The target is a bacterial UPF0033 domain-containing protein.

Target sequence: MTTEVKIDKVLDVKGLVCPRPMVMTMNTLKTMEKGQVLHIMANDSSTKHSIPALCERSGYKLVEMKDESGSISFVIQK

Starting antibody Fv, with the heavy chain (HC) and light chain (LC) each numbered sequentially: VH: EVQLVQSGPELKKPGASVKVSCKASGYTFTSYAMNWVRQAPGQGLEWMGWIIVYSGKTTYADDFKGRFVFSLDTSVSTAYLQISSLKAEDTAVYYCEREDPYSNWGQGTLVTVSS VL: DIQVTQSPSSLSASVGDRVTITCITSTDIGKELNWYQQKPGKVPKLLISGASTLQPGVPSRFSGSGSGTDFTLTISSLQPEDVATYYCLQLYDTRNTFGQGTKVEIK

Predicted structure:
């Protein structure tokens, strides 16, 4: 959490439900350059499955996933 | 059970304003976005845009940027559509719809604009 | 803004006929397309989400298919209660677009 990872873009998808967070994450990463870092803030529990799955099938690095009482954050490197 | 109850029909003159309400019950209001959809008489459905209830962030379809404003009062679980400078072509039924995989619709509000 | 072209605008068919309605999108939207039914005087009802997922309580004669840009709603055996206008909705990313609608009648 307290790592000094440079965040290149932030995506806030709190208050949205499947499939919006996953699709918006996918489209945001498409606009980013290789090696850039995306920070995602969500609160739909389906994101704990869908976003890691997106990373695995697309070859993105899931640097961090945290769930703090329903506030779910992801750090993804393209 | 999820319910969206809209305010009653409105009859207005050109140039006036109207505010349609959509009161939600049966779920956590802040967990879902709210869509607004227009249907003019005898016409198809038009997506007007949405408001993410959690943050208050709005997105408007291109044809609805300007005179159309979405807002909220979370203390009473209510979403609002305000239309200013009403025109005859604003005559339509306006629906609120909860953004979710199961799609819950309000009953619609007829707004009639006539001189 | 993603354009959606729905066809036909209207159709008339006999009870028992197979009915096919299509939506074509201007860009690849994956499977992010819903189908709605609106009976006369009623609010719209979701039939199919995610191109092919049938909603609870919707008769099995309804099915959806497609991905990318070409999408189809099929009624395998048209029934009198299926008289309605049908709409597709693309809901890709942050902006939605309804198709123009298809009015289905019994001849």
């Amino acid at each position: 959490m307290t790592t000094e990872v440079k965040i290149d873009k932030v995506l806030d998808v709190k208050g949205l439900v499947c499939p919006r967070p996953m699709v918006m994450t996918m489209n945001t990463l498409k606009t980013m350059e290789k090696g850039q870092v995306l920070h995602i803030m969500a609160n739909d529990s389906s994101t704990k499955h869908s976003i890691p799955a997106l990373c695995e099938r697309s070859g993105y690095k899931l640097v961090e996933m945290k769930d703090e009482s329903g506030s779910i954050s992801f750090v993804i490197q393209k | 059970e999820v319910q969206l109850v809209q305010s009653g029909p409105e009859l207005k003159k050109p140039g006036a304003s109207v505010k349609v309400s959509c009161k939600a019950s049966g779920y956590t209001f802040t967990s879902y976005a709210m869509n607004w959809v227009r249907q003019a008489p005898g016409q198809g459905l038009e997506w007007m845009g949405w408001i993410i209830v959690y943050s208050g962030k709005t997105t408007y379809a291109d044809d609805f940027k300007g005179r159309f404003v979405f807002s909220l009062d979370t203390s009473v679980s209510t979403a609002y559509l305000q239309i200013s400078s009403l025109k005859a072509e604003d005559t339509a039924v306006y629906y609120c719809e909860r953004e979710d995989p199961y799609s819950n619709w309000g009953q619609g509000t007829l707004v009639t604009v006539s001189s | 803004d993603i354009q959606v072209t729905q066809s036909p605008s209207s159709l008339s068919a006999s009870v028992g006929d197979r009915v096919t309605i299509t939506c074509i999108t201007s860009t690849d939207i994956g499977k992010e397309l819903n189908w709605y039914q609106q009976k006369p005087g009623k609010v719209p009802k979701l039939l199919i989400s995610g191109a092919s997922t049938l909603q609870p309580g919707v008769p099995s004669r309804f099915s959806g298919s497609g991905s990318g840009t070409d999408f189809t709603l099929t009624i395998s055996s048209l029934q009198p209660e299926d008289v309605a206008t049908y709409y597709c909705l693309q809901l890709y990313d942050t902006r939605n677009t309804f198709g123009q609608g298809t009015k289905v009648e019994i001849k």

Every structure and binding outcome here comes from computation, and none has been measured.

## Design 1: LC Y92L and N96D

Mutating two CDR-L3 residues together, LC Y92L and N96D, decreases predicted affinity. LC Tyr92 lies against Val23 and Asn27 on a target helix and hydrogen-bonds to Asn27, whereas leucine keeps only a backbone hydrogen bond there. LC Asp96 turns a hydrogen bond with the target's Arg20 into a salt bridge, but nearby contacts with target Pro19, Arg20 and Asn27 fall away.

The new charge pair may not repay the loss of the aromatic ring, although neither mutation can be blamed alone. The starting antibody remains the incumbent, the best design so far.

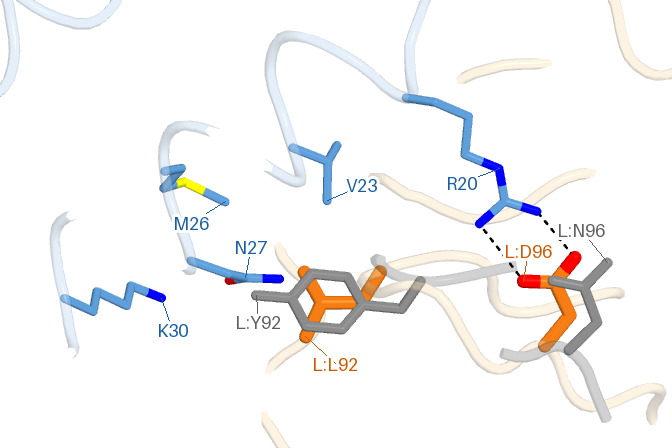
LC Y92L and N96D near target Arg20, Val23, Met26, Asn27 and Lys30, with old side chains in gray, new ones in orange and target residues in blue. These views use one predicted model apiece and draw its polar contacts as dashes; a bond that most other predictions lack is treated as absent in the text.

## Design 2: HC S31I

With HC S31I in CDR-H1, predicted binding is sharply reduced. HC Ser31 only grazes Gly15, Leu16 and Val17 in a target loop, yet with isoleucine the model finds no reliable placement for the antibody. A bulky side chain that branches close to the backbone may fit poorly here, but there are no dependable contacts to confirm this. The incumbent stays.

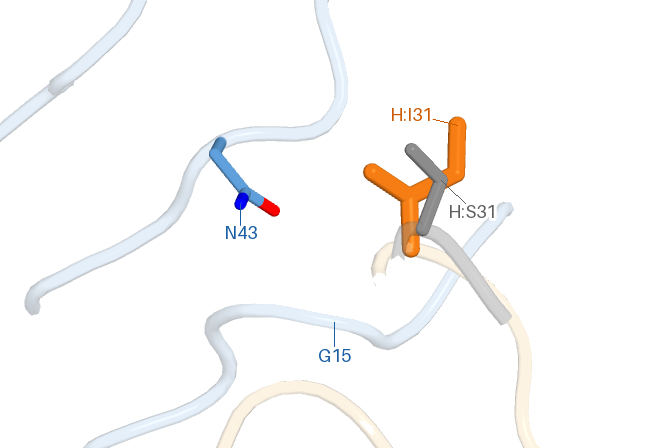
HC S31I, laid onto the earlier design's pose, with target Gly15 and Asn43.

## Design 3: LC Y92F

LC Y92F outperforms the incumbent in silico. Phenylalanine keeps the ring against the target's Val23 and Asn27 and gives up the hydrogen bond to Asn27. This suggests that the ring does the useful work. A hydroxyl must shed water to enter an interface, and its hydrogen bond does not always cover that cost. LC Phe92 is carried forward.

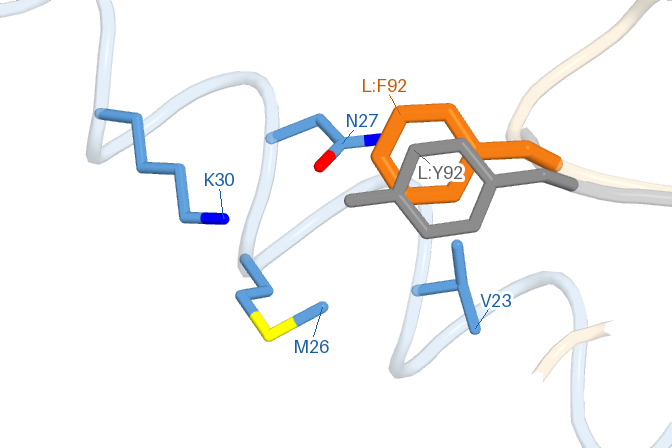
LC Y92F beside target Val23, Met26, Asn27 and Lys30.

## Design 4: HC E99I

The CDR-H3 mutation HC E99I is predicted to be harmful. HC Glu99 forms a salt bridge with Arg20 on the target helix, while isoleucine makes no lasting contact. HC Asp100 takes over the charge pairing and LC Leu91 leans against the arginine, but LC Asp93 and LC Asn96 lose their hydrogen bonds to it. The backbone bond between HC Ala33 and target Gly15 also disappears.

A neighboring acid apparently cannot stand in fully for the one at HC 99, and the incumbent is retained.

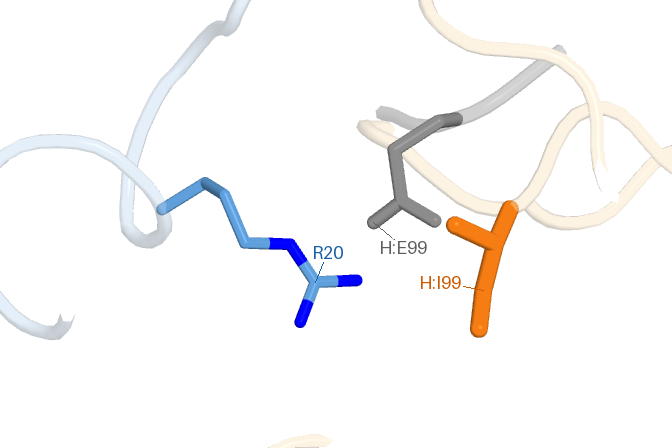
HC E99I and the target's Arg20.

## Design 5: HC Y54L

HC Y54L in CDR-H2 brings a large predicted loss. HC Tyr54 rests on Lys14 and Gly15 of the target loop, and the leucine variant yields no trustworthy binding arrangement. Glycine leaves the backbone exposed, which can suit a flat ring, and branched leucine may cover that surface poorly. The tyrosine is kept.

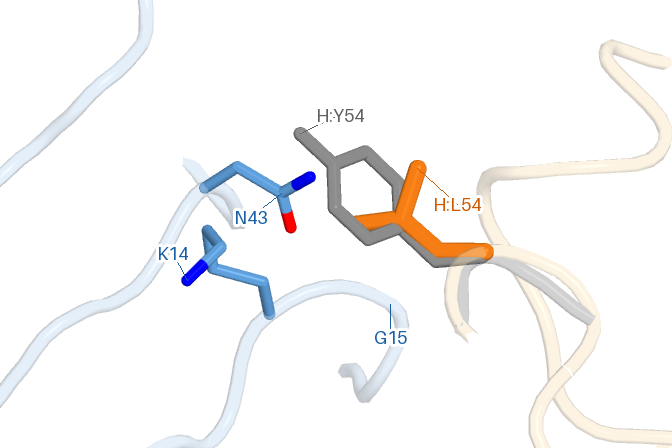
HC Y54L, laid onto the earlier design's pose, with target Lys14, Gly15 and Asn43.

## Design 6: HC Y54H

Predicted affinity decreases steeply with HC Y54H. Again, the contact with target Lys14 and Gly15 gives way to a complex that the model cannot resolve with confidence. Histidine is flat and aromatic, but smaller and with a more polar ring. Taken with the leucine result, this suggests that neither hydrophobicity nor aromaticity alone replaces tyrosine. The incumbent holds.

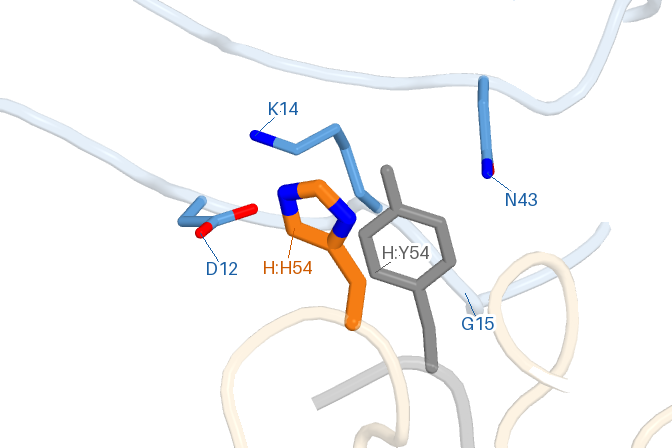
HC Y54H with target Asp12, Lys14, Gly15 and Asn43.

## Design 7: LC L91I and F92W

When LC L91I and F92W are combined, predicted binding is improved. LC Ile91 preserves the leucine's backbone hydrogen bond to target Arg20, while LC Asp93 loses its own. Where LC Phe92 touches the target's Val23 and Asn27, tryptophan reaches along the helix to Met26, Asn27 and Lys30 and adds a backbone hydrogen bond to Asn27.

Methionine and the hydrocarbon stem of lysine are plausible partners for a broad indole ring, though this design alone cannot divide the credit. Both mutations enter the incumbent.

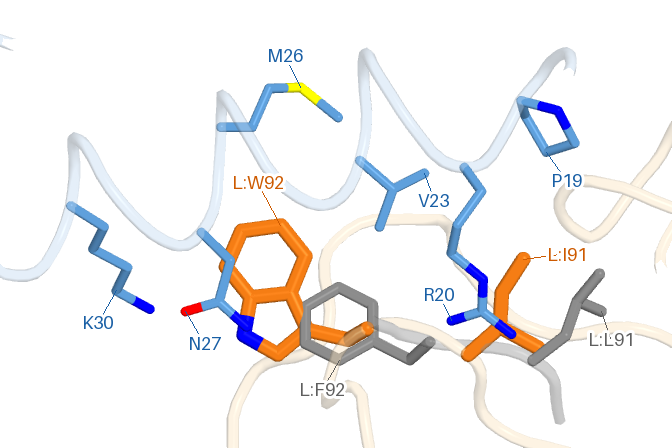
LC L91I and F92W among target Pro19, Arg20, Val23, Met26, Asn27 and Lys30.

## Design 8: LC W92F

LC W92F, with LC Ile91 left in place, underperforms in silico. Phenylalanine still touches target Asn27 and keeps the backbone hydrogen bond, but no longer reaches Met26 or Lys30. This isolates a contribution from tryptophan, probably through its wider coverage of the helix. LC Trp92 stays.

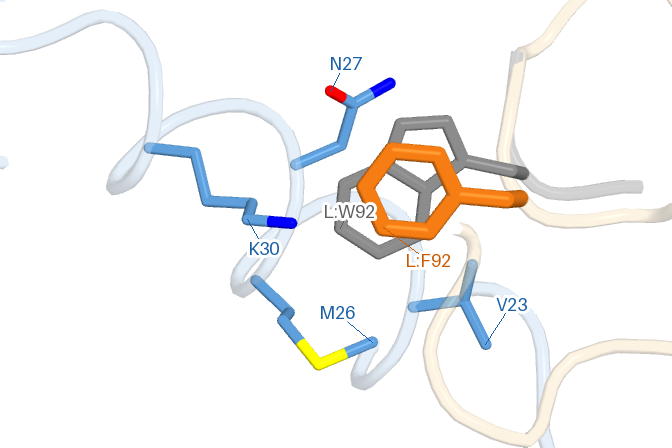
LC W92F against target Val23, Met26, Asn27 and Lys30.

## Design 9: HC Y32S

A large drop in predicted affinity follows HC Y32S in CDR-H1. HC Tyr32 covers the target's Val17, whereas serine merely brushes Gly15. HC Tyr102 picks up a contact with Val17, but the backbone hydrogen bond from HC Ala33 to Gly15 is lost. The original ring may both shield the valine and help align the two loops. The incumbent is unchanged.

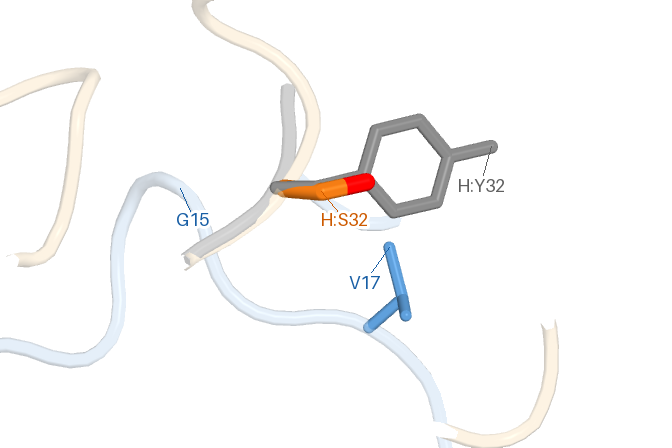
HC Y32S with target Gly15 and Val17.

## Design 10: HC S31Q

HC S31Q is predicted to be harmless, with no clear benefit. Serine scarcely meets the target loop, while glutamine lies against Val17 and hydrogen-bonds to the target's Asn43. Those contacts may be offset by the cost of ordering a flexible side chain and removing its water. HC Ser31 remains in the incumbent.

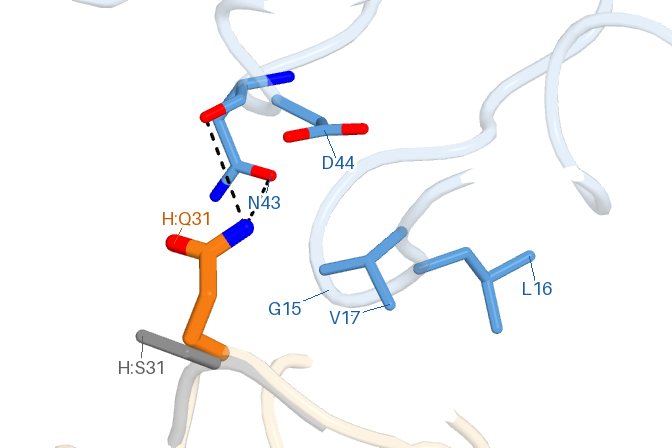
HC S31Q near target Gly15, Leu16, Val17, Asn43 and Asp44.

## Design 11: HC S31L and P101T

Pairing HC S31L with P101T in CDR-H3 reduces predicted binding. Like serine, HC Leu31 only skims target Gly15, Leu16 and Val17, now also brushing Asn43. HC Pro101 lightly touches the target's Val17 and Cys18, and threonine retains only the latter. LC Asp93 regains its backbone hydrogen bond to Arg20, while LC Trp92 loses its bond to Asn27.

These small shifts do not clearly explain the result. Leucine may be poorly suited to the site, or removing proline may loosen CDR-H3. Neither mutation is adopted.

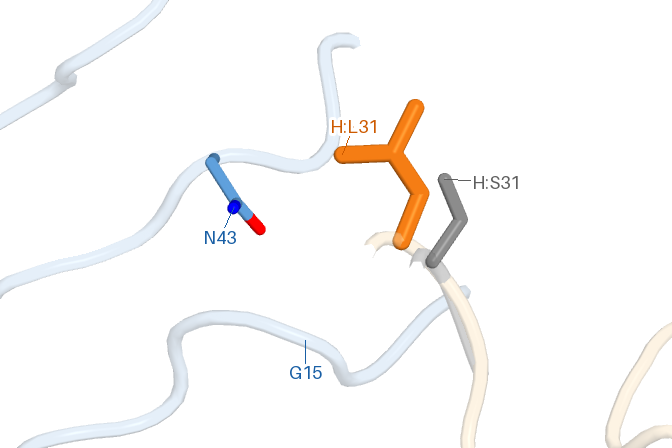
HC S31L with target Gly15 and Asn43.

## Design 12: LC W92Y

LC W92Y underperforms the incumbent by a wide margin in silico. Tyrosine keeps the contacts with target Met26 and Asn27 and the backbone bond to Asn27. It trades tryptophan's nonpolar contact with Lys30 for hydrogen bonds to Asn27 and Lys30. LC Asp93 recovers its backbone bond to target Arg20, but HC Ala33 loses its bond to Gly15.

The contacts do not account well for so large a loss. Still, the order agrees with the earlier comparisons: tryptophan leads, then phenylalanine, then tyrosine, suggesting that nonpolar area matters more here than a hydroxyl. Tryptophan is retained.

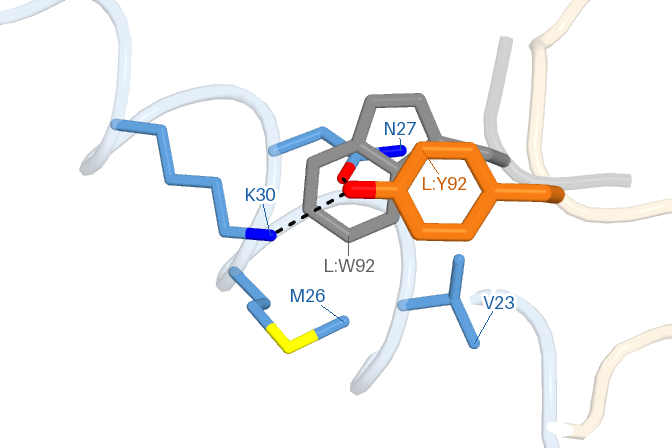
LC W92Y alongside target Val23, Met26, Asn27 and Lys30.

## Design 13: HC A33Q

The result of HC A33Q in CDR-H1 is a predicted loss. Glutamine preserves alanine's backbone-to-backbone hydrogen bond with target Gly15 and adds contact with Leu16, while LC Ile91 settles against Arg20. Since no contact is lost, the cause is unclear. A long polar side chain may be costly to accommodate where the backbones approach so closely. The incumbent keeps alanine.

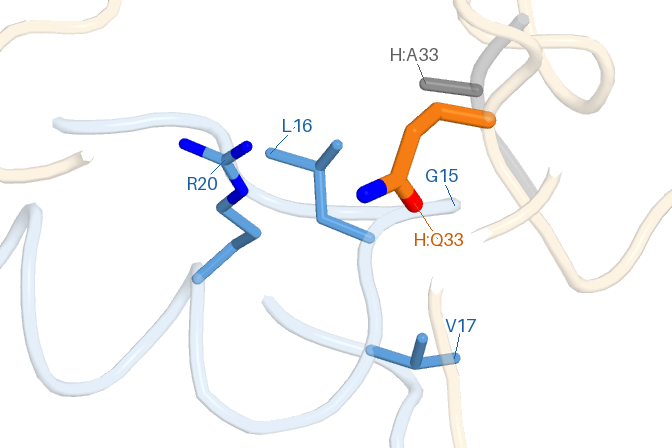
HC A33Q with target Gly15, Leu16, Val17 and Arg20.

## Design 14: HC E99D

Predicted affinity increases with HC E99D. Aspartate maintains glutamate's salt bridge to the target's Arg20 and also fits closely against that residue. LC Ile91 exchanges its backbone hydrogen bond to the arginine for nonpolar contact. Being shorter by a methylene, aspartate may let the arginine sit more snugly while leaving less side-chain motion to freeze. This design becomes the incumbent.

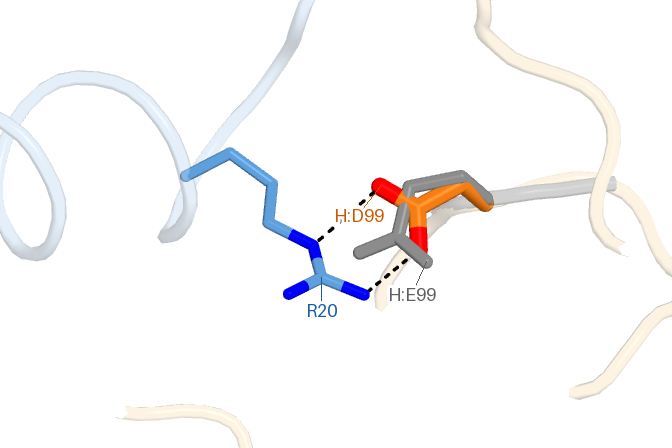
HC E99D facing target Arg20.

## Design 15: HC D99G

HC D99G is predicted to be very harmful. Glycine removes the side chain that touches and charge-pairs with target Arg20, and no dependable model of the complex emerges. As with isoleucine, the missing acid is a likely cause, and glycine may also make CDR-H3 more mobile. HC Asp99 stays.

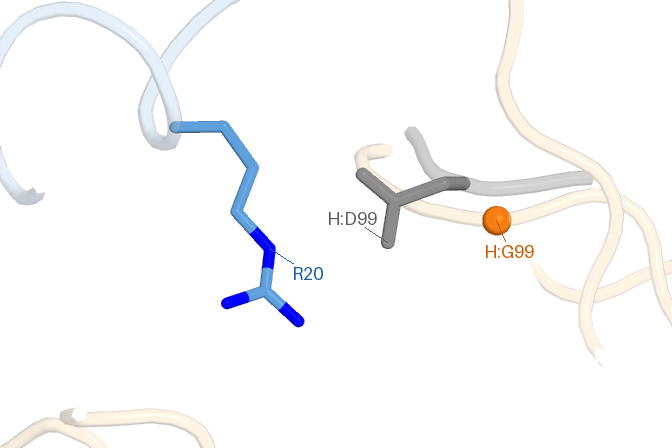
HC D99G with target Arg20.

## Design 16: HC T30Q and LC E32W

With HC T30Q in CDR-H1 and LC E32W in CDR-L1, predicted binding is essentially unchanged. Threonine and glutamine at HC 30 both make only glancing contact with target Gly15. LC Glu32 lies against the target's Val23 and Met26, and tryptophan extends that coverage to Pro19 and Met22, while LC Trp92 gains contact with Val23.

The contacts do not explain why the broader footprint brings no gain, and the mutations could be masking each other. Neither is carried forward.

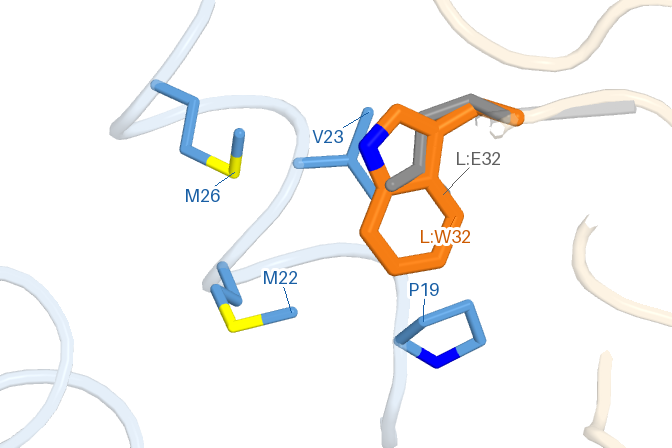
LC E32W with target Pro19, Met22, Val23 and Met26.

## The resulting antibody

Design 14 is the best overall. It differs from the start by HC E99D, LC L91I and LC Y92W, has a confidently modelled interface, and shows a large predicted gain over the starting antibody.

Final sequence: VH: EVQLVQSGPELKKPGASVKVSCKASGYTFTSYAMNWVRQAPGQGLEWMGWIIVYSGKTTYADDFKGRFVFSLDTSVSTAYLQISSLKAEDTAVYYCERDDPYSNWGQGTLVTVSS VL: DIQVTQSPSSLSASVGDRVTITCITSTDIGKELNWYQQKPGKVPKLLISGASTLQPGVPSRFSGSGSGTDFTLTISSLQPEDVATYYCLQIWDTRNTFGQGTKVEIK

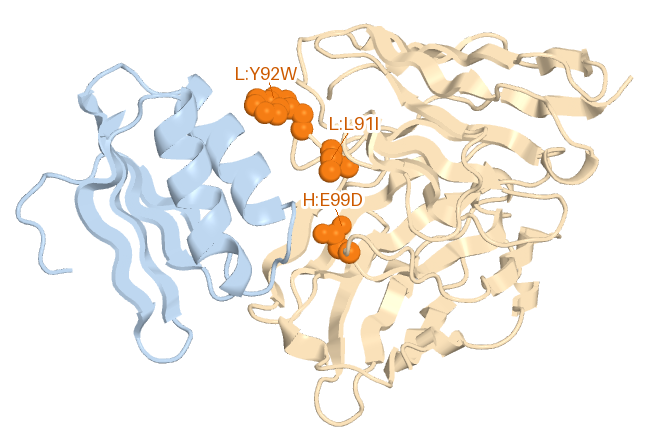
The whole final complex, with the target in pale blue, the antibody in pale orange and side chains that differ from the start as orange spheres.

## What the target wants

The predictions favor an acid at HC 99 facing the target's Arg20, with aspartate ahead of glutamate. HC Trp50, LC Ile91 and the hydrogen-bonding LC Asn96 surround the same arginine, although their individual contributions are not isolated. Farther along the helix, tryptophan is preferred at LC 92, where it covers target Met26, Asn27 and Lys30.

On the target loop, the favored arrangement keeps HC Tyr54 over Lys14 and Gly15, HC Tyr32 over Val17, and a small HC Ala33 bonded to the Gly15 backbone. HC Trp50 and Ile52 cover target Leu16 but are never varied. HC 31 tolerates the polar residues serine and glutamine.

The predictions argue against removing the HC 99 acid, shrinking the rings at HC 32, HC 54 or LC 92, placing isoleucine at HC 31, or introducing glutamine at HC 33. On this surface, they favor well-fitted aromatic rings and a close charge pair with Arg20 over simply adding hydrogen bonds or contacts.